Reading a minibinder interface through its mutations

The design began as a 64-residue minibinder set against a NusG-like N-terminal domain-containing protein from Prevotellaceae.

Target sequence: MNKESRNNTSALPNADSRRGGKIPSSARLTSCTSPEVRSDAAENSQTGVSSDYAQEGKEQWFVLRATYGRTSQALDALRAKNVETYLPMHYVIKEIDGKRKLIHEPLLPNIIFARMTRQKTHDFVKEPASTAKWLKYYTDKTKPVERSTGKNPPVTIPDNEMLNFINATSVKNEHSGMMPSERVHYKSGDLVQIIKGDFTGVIGRVARAGGQQRVAIDIEGLGTFVTAYIPNDFMVILKYDVK

Starting binder: MKIKTININVPSADKNSEEEAIRYAKIAFEIIFPDDEFLEGKVLGKPIKLGNFYIYKVEFEVKE

All structures and effects on binding described here were computed, so they are plausible estimates rather than measurements. Residues numbered above 64 belong to the target, and lower numbers to the binder unless stated otherwise.

The binder's first strand ran alongside a target strand, with backbone hydrogen bonds from I3 to K243, T5 to D241 and N7 to K239. Its first helix lay across the neighboring surface: Y24 against G201 and I203, I27 against N160, N164 and I203, and I31 and I32 against L191. Each candidate was made from the working design, the best so far, and compared with it.

The first candidate carried K2→Q + T5→R + I32→Y. K2 had grazed K243, T5 had paired with D241, and I32 had rested on L191 and Y240. The mutations were predicted to impair binding, and the starting design stayed. No reliable placement on the target emerged. Tyrosine may have been too bulky or polar for the spot beside L191, but the other mutations could equally have been responsible.

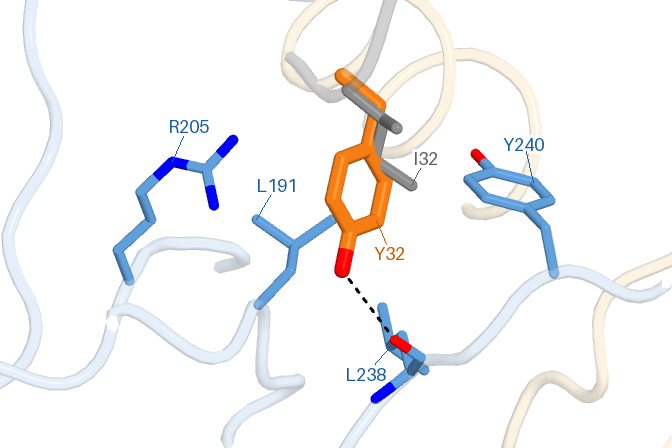
I32→Y near L191, R205, L238 and Y240, with the old side chain gray, the new one orange and target residues blue. Throughout, dashed lines are the polar contacts of just the one model drawn; only those that persist from model to model count as bonds in the text.

Next came T5→S + N9→W, at residues hydrogen-bonded through their backbones to D241 and Q193, respectively. This candidate was a better predicted binder and became the working design. Both bonds survived, and W9 now lay against I195 and V236, although the I8 contact with L238 weakened and F33 left V242. The large indole probably covered nonpolar surface that asparagine could not, though its contribution was not separated from that of S5.

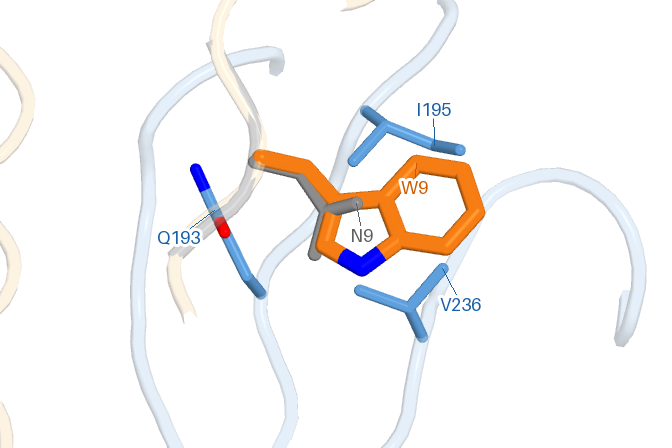
N9→W beside Q193, I195 and V236, with the old binder superposed on the new pose.

In I3→L + I8→V + F53→N, I3 had paired with K243, I8 had brushed Q193 and L238, and F53 had leaned on I195. The predicted effect was positive, and all three were carried forward. L3 kept the backbone bond, V8 only brushed Q193, and N53 scarcely reached I195. These contacts did not explain the gain, though W9 may have made a second aromatic ring at I195 dispensable.

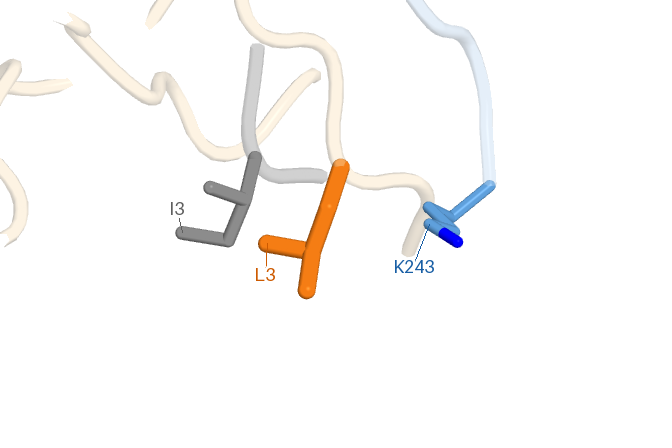
I3→L next to the target's K243.

N7→L + Y24→E + I32→F altered the residue paired with K239, the ring over G201 and I203, and the side chain on L191 and Y240. The combination was predicted to diminish binding greatly and was discarded. The complex could not be modelled with confidence. Glutamate at 24 was a natural suspect, since a charge pressed against nonpolar surface loses its water without gaining a partner.

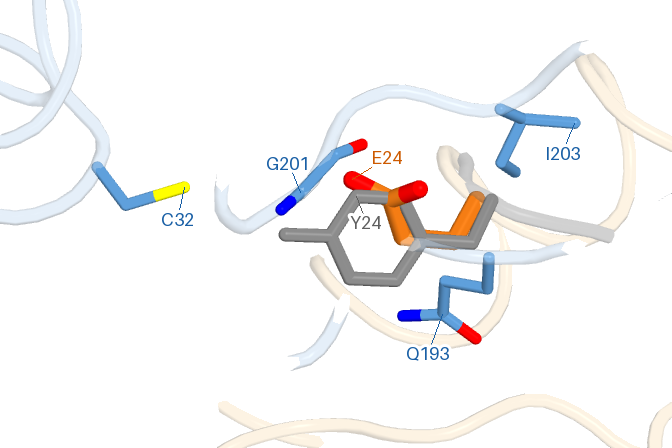
Y24→E near the target's C32, Q193, G201 and I203, with the variant superposed on the earlier pose.

Another candidate combined L3→M + F33→Q + N53→D. L3 had paired with K243, F33 had touched Y240, and N53 had been just within reach of I195. It was a poorer predicted binder and was set aside. Q33 hydrogen-bonded to Y240 and K57 formed a salt bridge with D241, but the binder moved, M3 lost steady contact, and the N7 bond to K239 disappeared. The new polar contacts apparently did not make up for the frayed strand pairing.

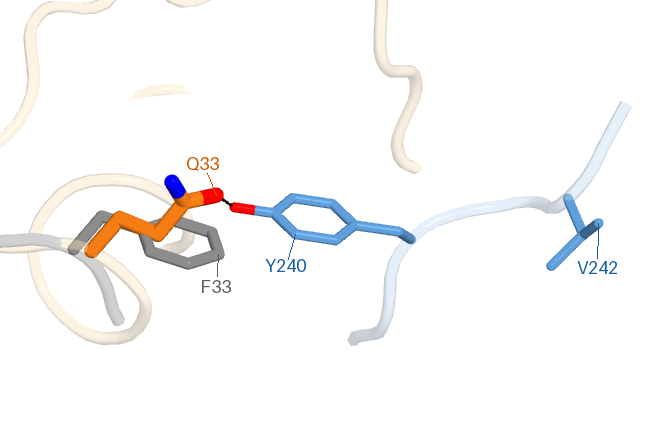
F33→Q beside Y240 and V242.

L3→K + K4→N + S5→E rewrote a stretch that had paired with K243, lain against V242 and paired with D241. Predicted binding was severely impaired, so the working design stood. K3 and E5 kept their backbone bonds, but N4 made only faint contact, and the repositioned binder lost the links from N7 to K239 and I6 to L238. Charges placed near like charges, K3 by K243 and E5 by D241, may have unsettled the strand.

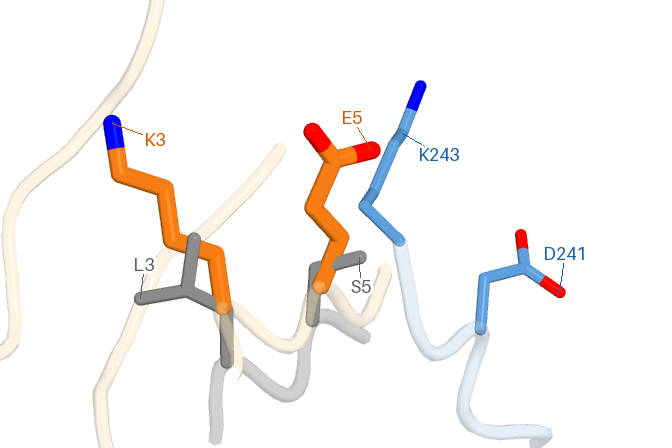
S5→E + L3→K opposite D241 and K243, with the old binder superposed on the new pose.

With S5→T + F33→Y, the residue paired with D241 reverted to threonine and the ring against Y240 gained a hydroxyl. The predicted effect was negative, and neither was kept. Both residues made the same contacts as before, leaving the decline unexplained. Even conservative substitutions evidently could carry a cost.

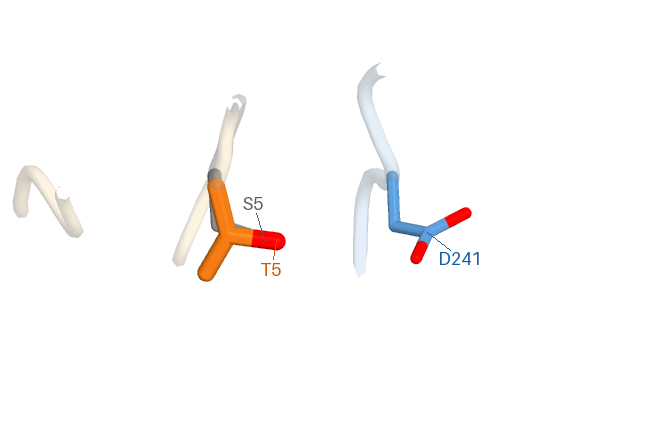
S5→T opposite D241.

F29→A + E30→R changed a ring that had touched Y240 and an acid lying close to the like-charged E161. This pair was predicted to diminish binding and was dropped. R30 formed a salt bridge with E161 and touched P158, but A29 no longer reached the target. The binder settled differently, bringing I31 to I203 and R205 while drawing I6 off L238 and W9 off I195. The lost nonpolar contacts may have outweighed an exposed ion pair.

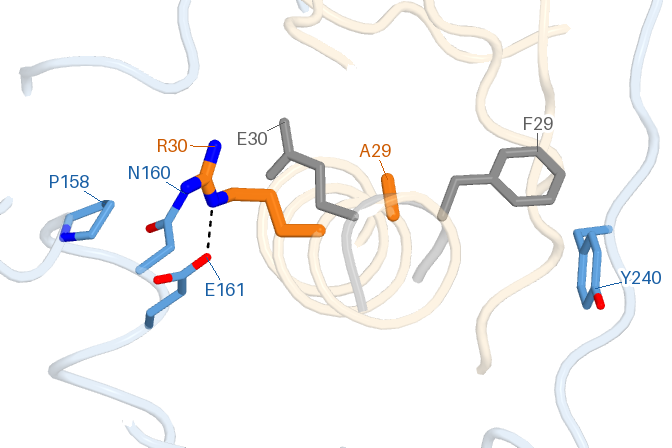
E30→R + F29→A near P158, N160, E161 and Y240.

The candidate K2→I + K4→R + Y24→E replaced residues that had skimmed K243, rested on V242, and covered G201 and I203. It was a much poorer predicted binder and was not retained. Again no dependable pose was found. Seeing this twice with Y24→E, in different company, strengthened the suspicion against a charge there without proving it.

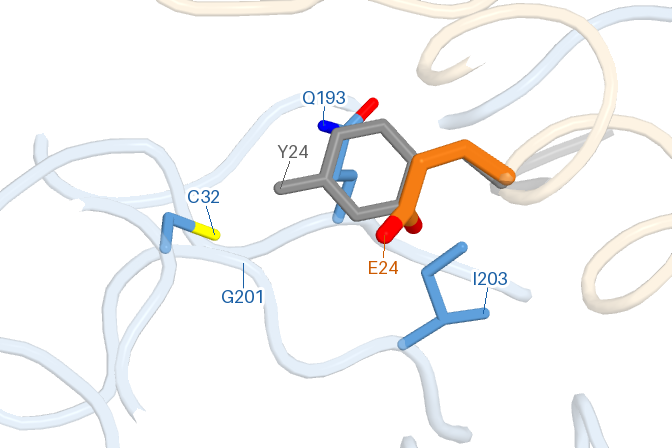
Y24→E superposed on the earlier pose, near the target's C32, Q193, G201 and I203.

In K2→W + I27→M + I32→L, K2 had lightly touched K243, I27 had sat among N160, N164 and I203, and I32 had met L191 and Y240. These mutations were predicted to impair binding and were left behind. M27 and L32 kept the same neighbors and W2 only grazed V242 and K243, yet the N7 bond to K239 was lost, as was E30's contact with E161. Isoleucine's particular shape may have helped seat the helix and strand together.

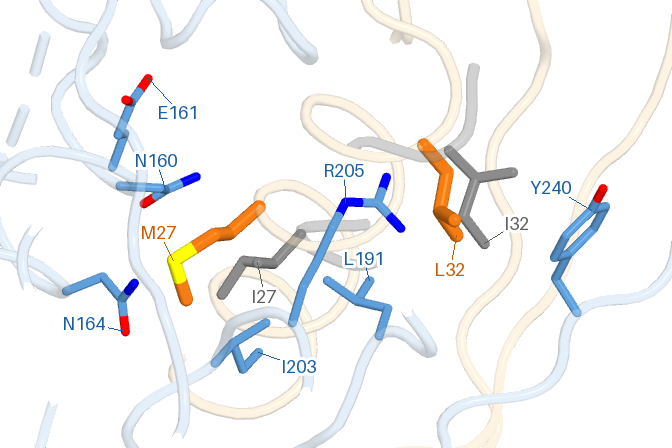
I27→M + I32→L among N160, N164, L191, I203 and Y240.

I27→S + E30→K changed the helix where it met N160, N164 and I203 and where it approached E161. The predicted effect was negative, so the working design remained. S27 hydrogen-bonded to N160 but gave up N164 and I203, while K30 merely brushed N160 and formed no salt bridge. Although A28 reached I203 and I31 reached R205, serine was probably too small and polar to replace the isoleucine.

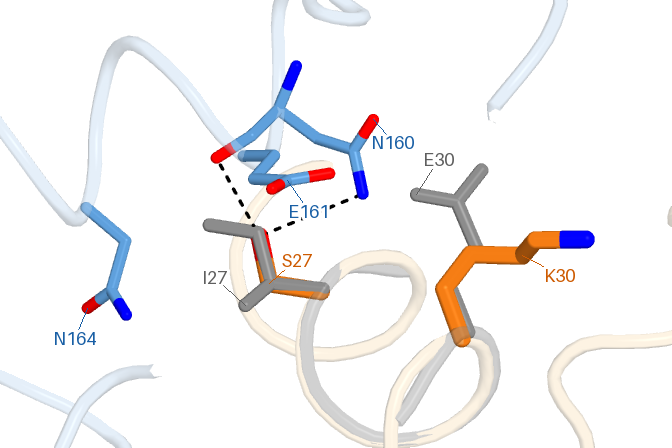
I27→S + E30→K near N160, E161 and N164, with the old binder superposed on the new pose.

Y24→W + I32→F + K57→E enlarged the residues over G201 and I203 and over L191 and Y240, and reversed a charge faintly touching D241. The set was predicted to diminish binding sharply and was rejected. W24 kept G201 but lost I203, F32 additionally reached L238, and E57 had no steady partner. I6 traded L238 for K239, and the N7 backbone bond vanished. The larger rings may have pried the strand out of position, and E57 may have been repelled by D241.

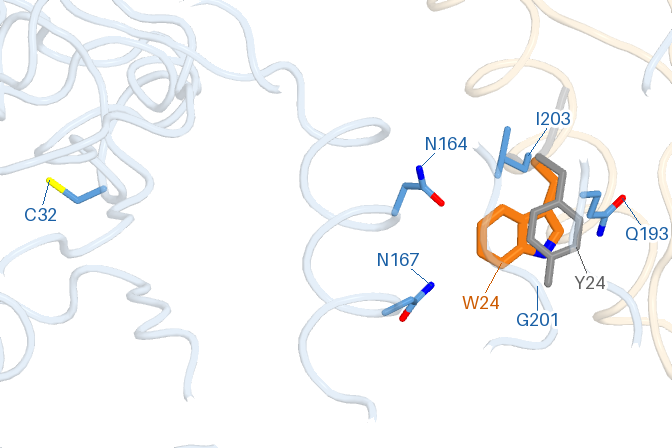
Y24→W near N164, Q193, G201 and I203.

E30→N + K46→E removed the acid beside E161 and reversed a loop charge with no steady target contact. Predicted binding was essentially unchanged, and the working design was kept. The binder moved, N30 touched the target's R18, and E46 remained away from the interface. The apparent repulsion between E30 and E161 had therefore probably cost little.

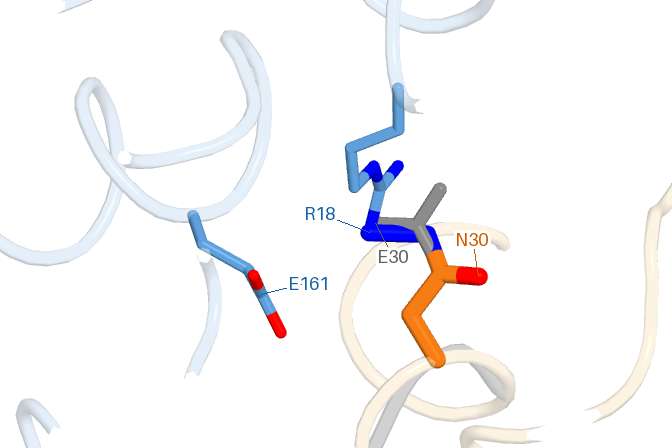
E30→N with the target's R18 and E161, the old binder superposed on the new pose.

In R23→K + I27→E + F33→Y, R23 had grazed N160 and L163, I27 had contacted N160, N164 and I203, and F33 had touched Y240. The predicted effect was strongly negative, and none was adopted. The binder could not be placed reliably. Burying glutamate against I203 was a likely cause, though F33→Y had also appeared in an earlier unfavorable pair.

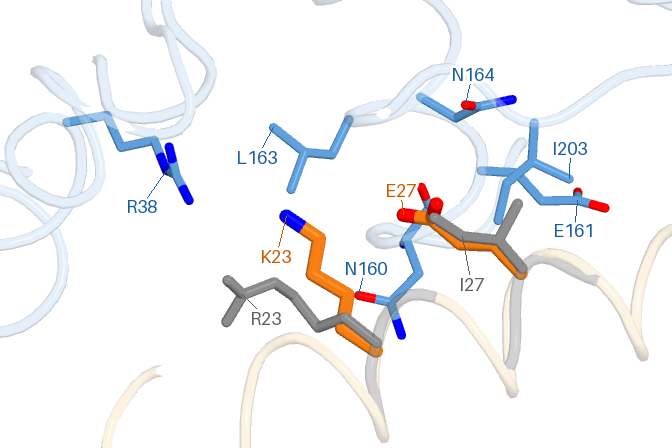
I27→E + R23→K near N160, E161, L163, N164 and I203, with the variant superposed on the earlier pose.

K2→E + S12→T + R23→Q involved a lysine just touching K243, a loop residue away from the target, and an arginine skimming N160 and L163. The mutations were predicted to boost binding and entered the working design. E2 lay against V242, T12 made no steady contact, and Q23 hydrogen-bonded to N160 while resting on L163; I6 lost L238. Glutamine's neutral amide plausibly suited this partly polar patch, and E2 removed a positive charge near K243.

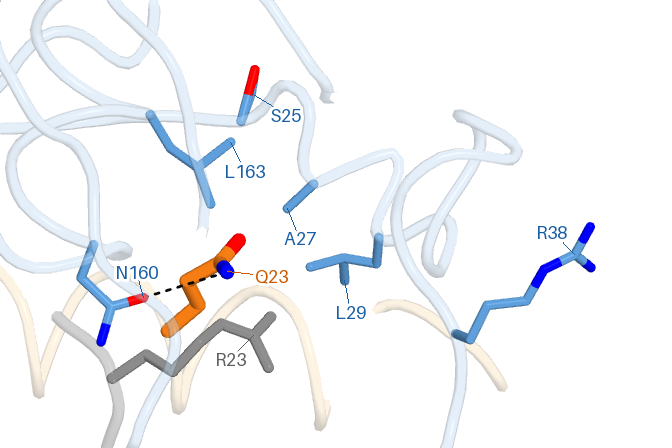
R23→Q near N160, L163 and the target's R38.

In D14→A + K26→R + F29→L, D14 had lacked steady contact, K26 had brushed N160, and F29 had leaned on Y240. This candidate was predicted to improve binding and replaced the working design. A14 stayed clear, R26 met N160 more fully, and L29 only grazed Y240. I6 regained L238 and A28 reached I203, suggesting snugger seating that could not be credited to any single mutation. Position 29 evidently did not require a ring.

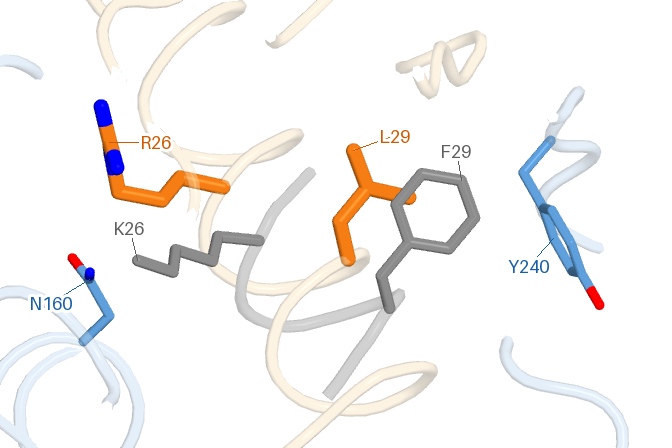
K26→R + F29→L beside N160 and Y240.

That design was the best overall, a far better predicted binder than the start, with a confidently modelled interface.

Final binder: MELKSINVWVPTAAKNSEEEAIQYARIALEIIFPDDEFLEGKVLGKPIKLGNNYIYKVEFEVKE

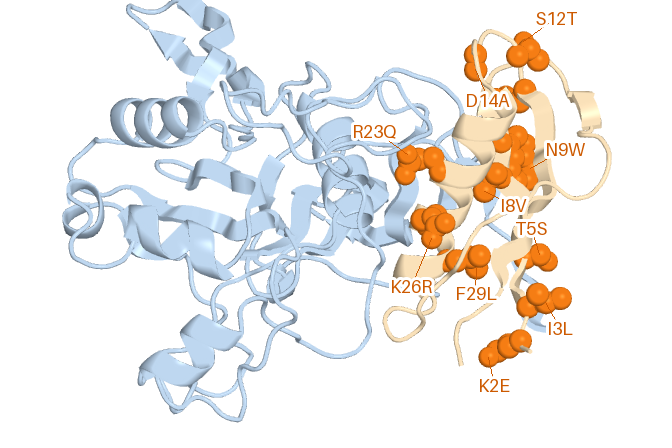
The final complex, with the target pale blue, the binder pale orange and side chains that differ from the start as orange spheres.

Taken together, the predictions favored a binder strand whose positions 3, 5 and 7 paired with the backbone of K243, D241 and K239, with leucine at 3, a small serine at 5, and I6 against L238 and Y240. Every candidate seen to lose the bond to K239 was a poorer predicted binder. A large aromatic at 9 covered I195, V236 and L238.

On the helix, the predictions favored tyrosine at 24 over G201 and I203, isoleucine at 27 against I203, and isoleucines at 31 and 32 on L191, followed by phenylalanine at 33 against Y240. Polar side chains suited the rim: Q23, R26 and E30 lay around N160 and L163, while K57 and E59 formed salt bridges with D241 and K243.

The predictions argued against acids at 24 or 27, larger rings at 24 or 32, like charges facing each other across the paired strands, and giving up nonpolar contact for a hydrogen bond or salt bridge. Because mutations always came in groups, these preferences remained inferences from recurring patterns.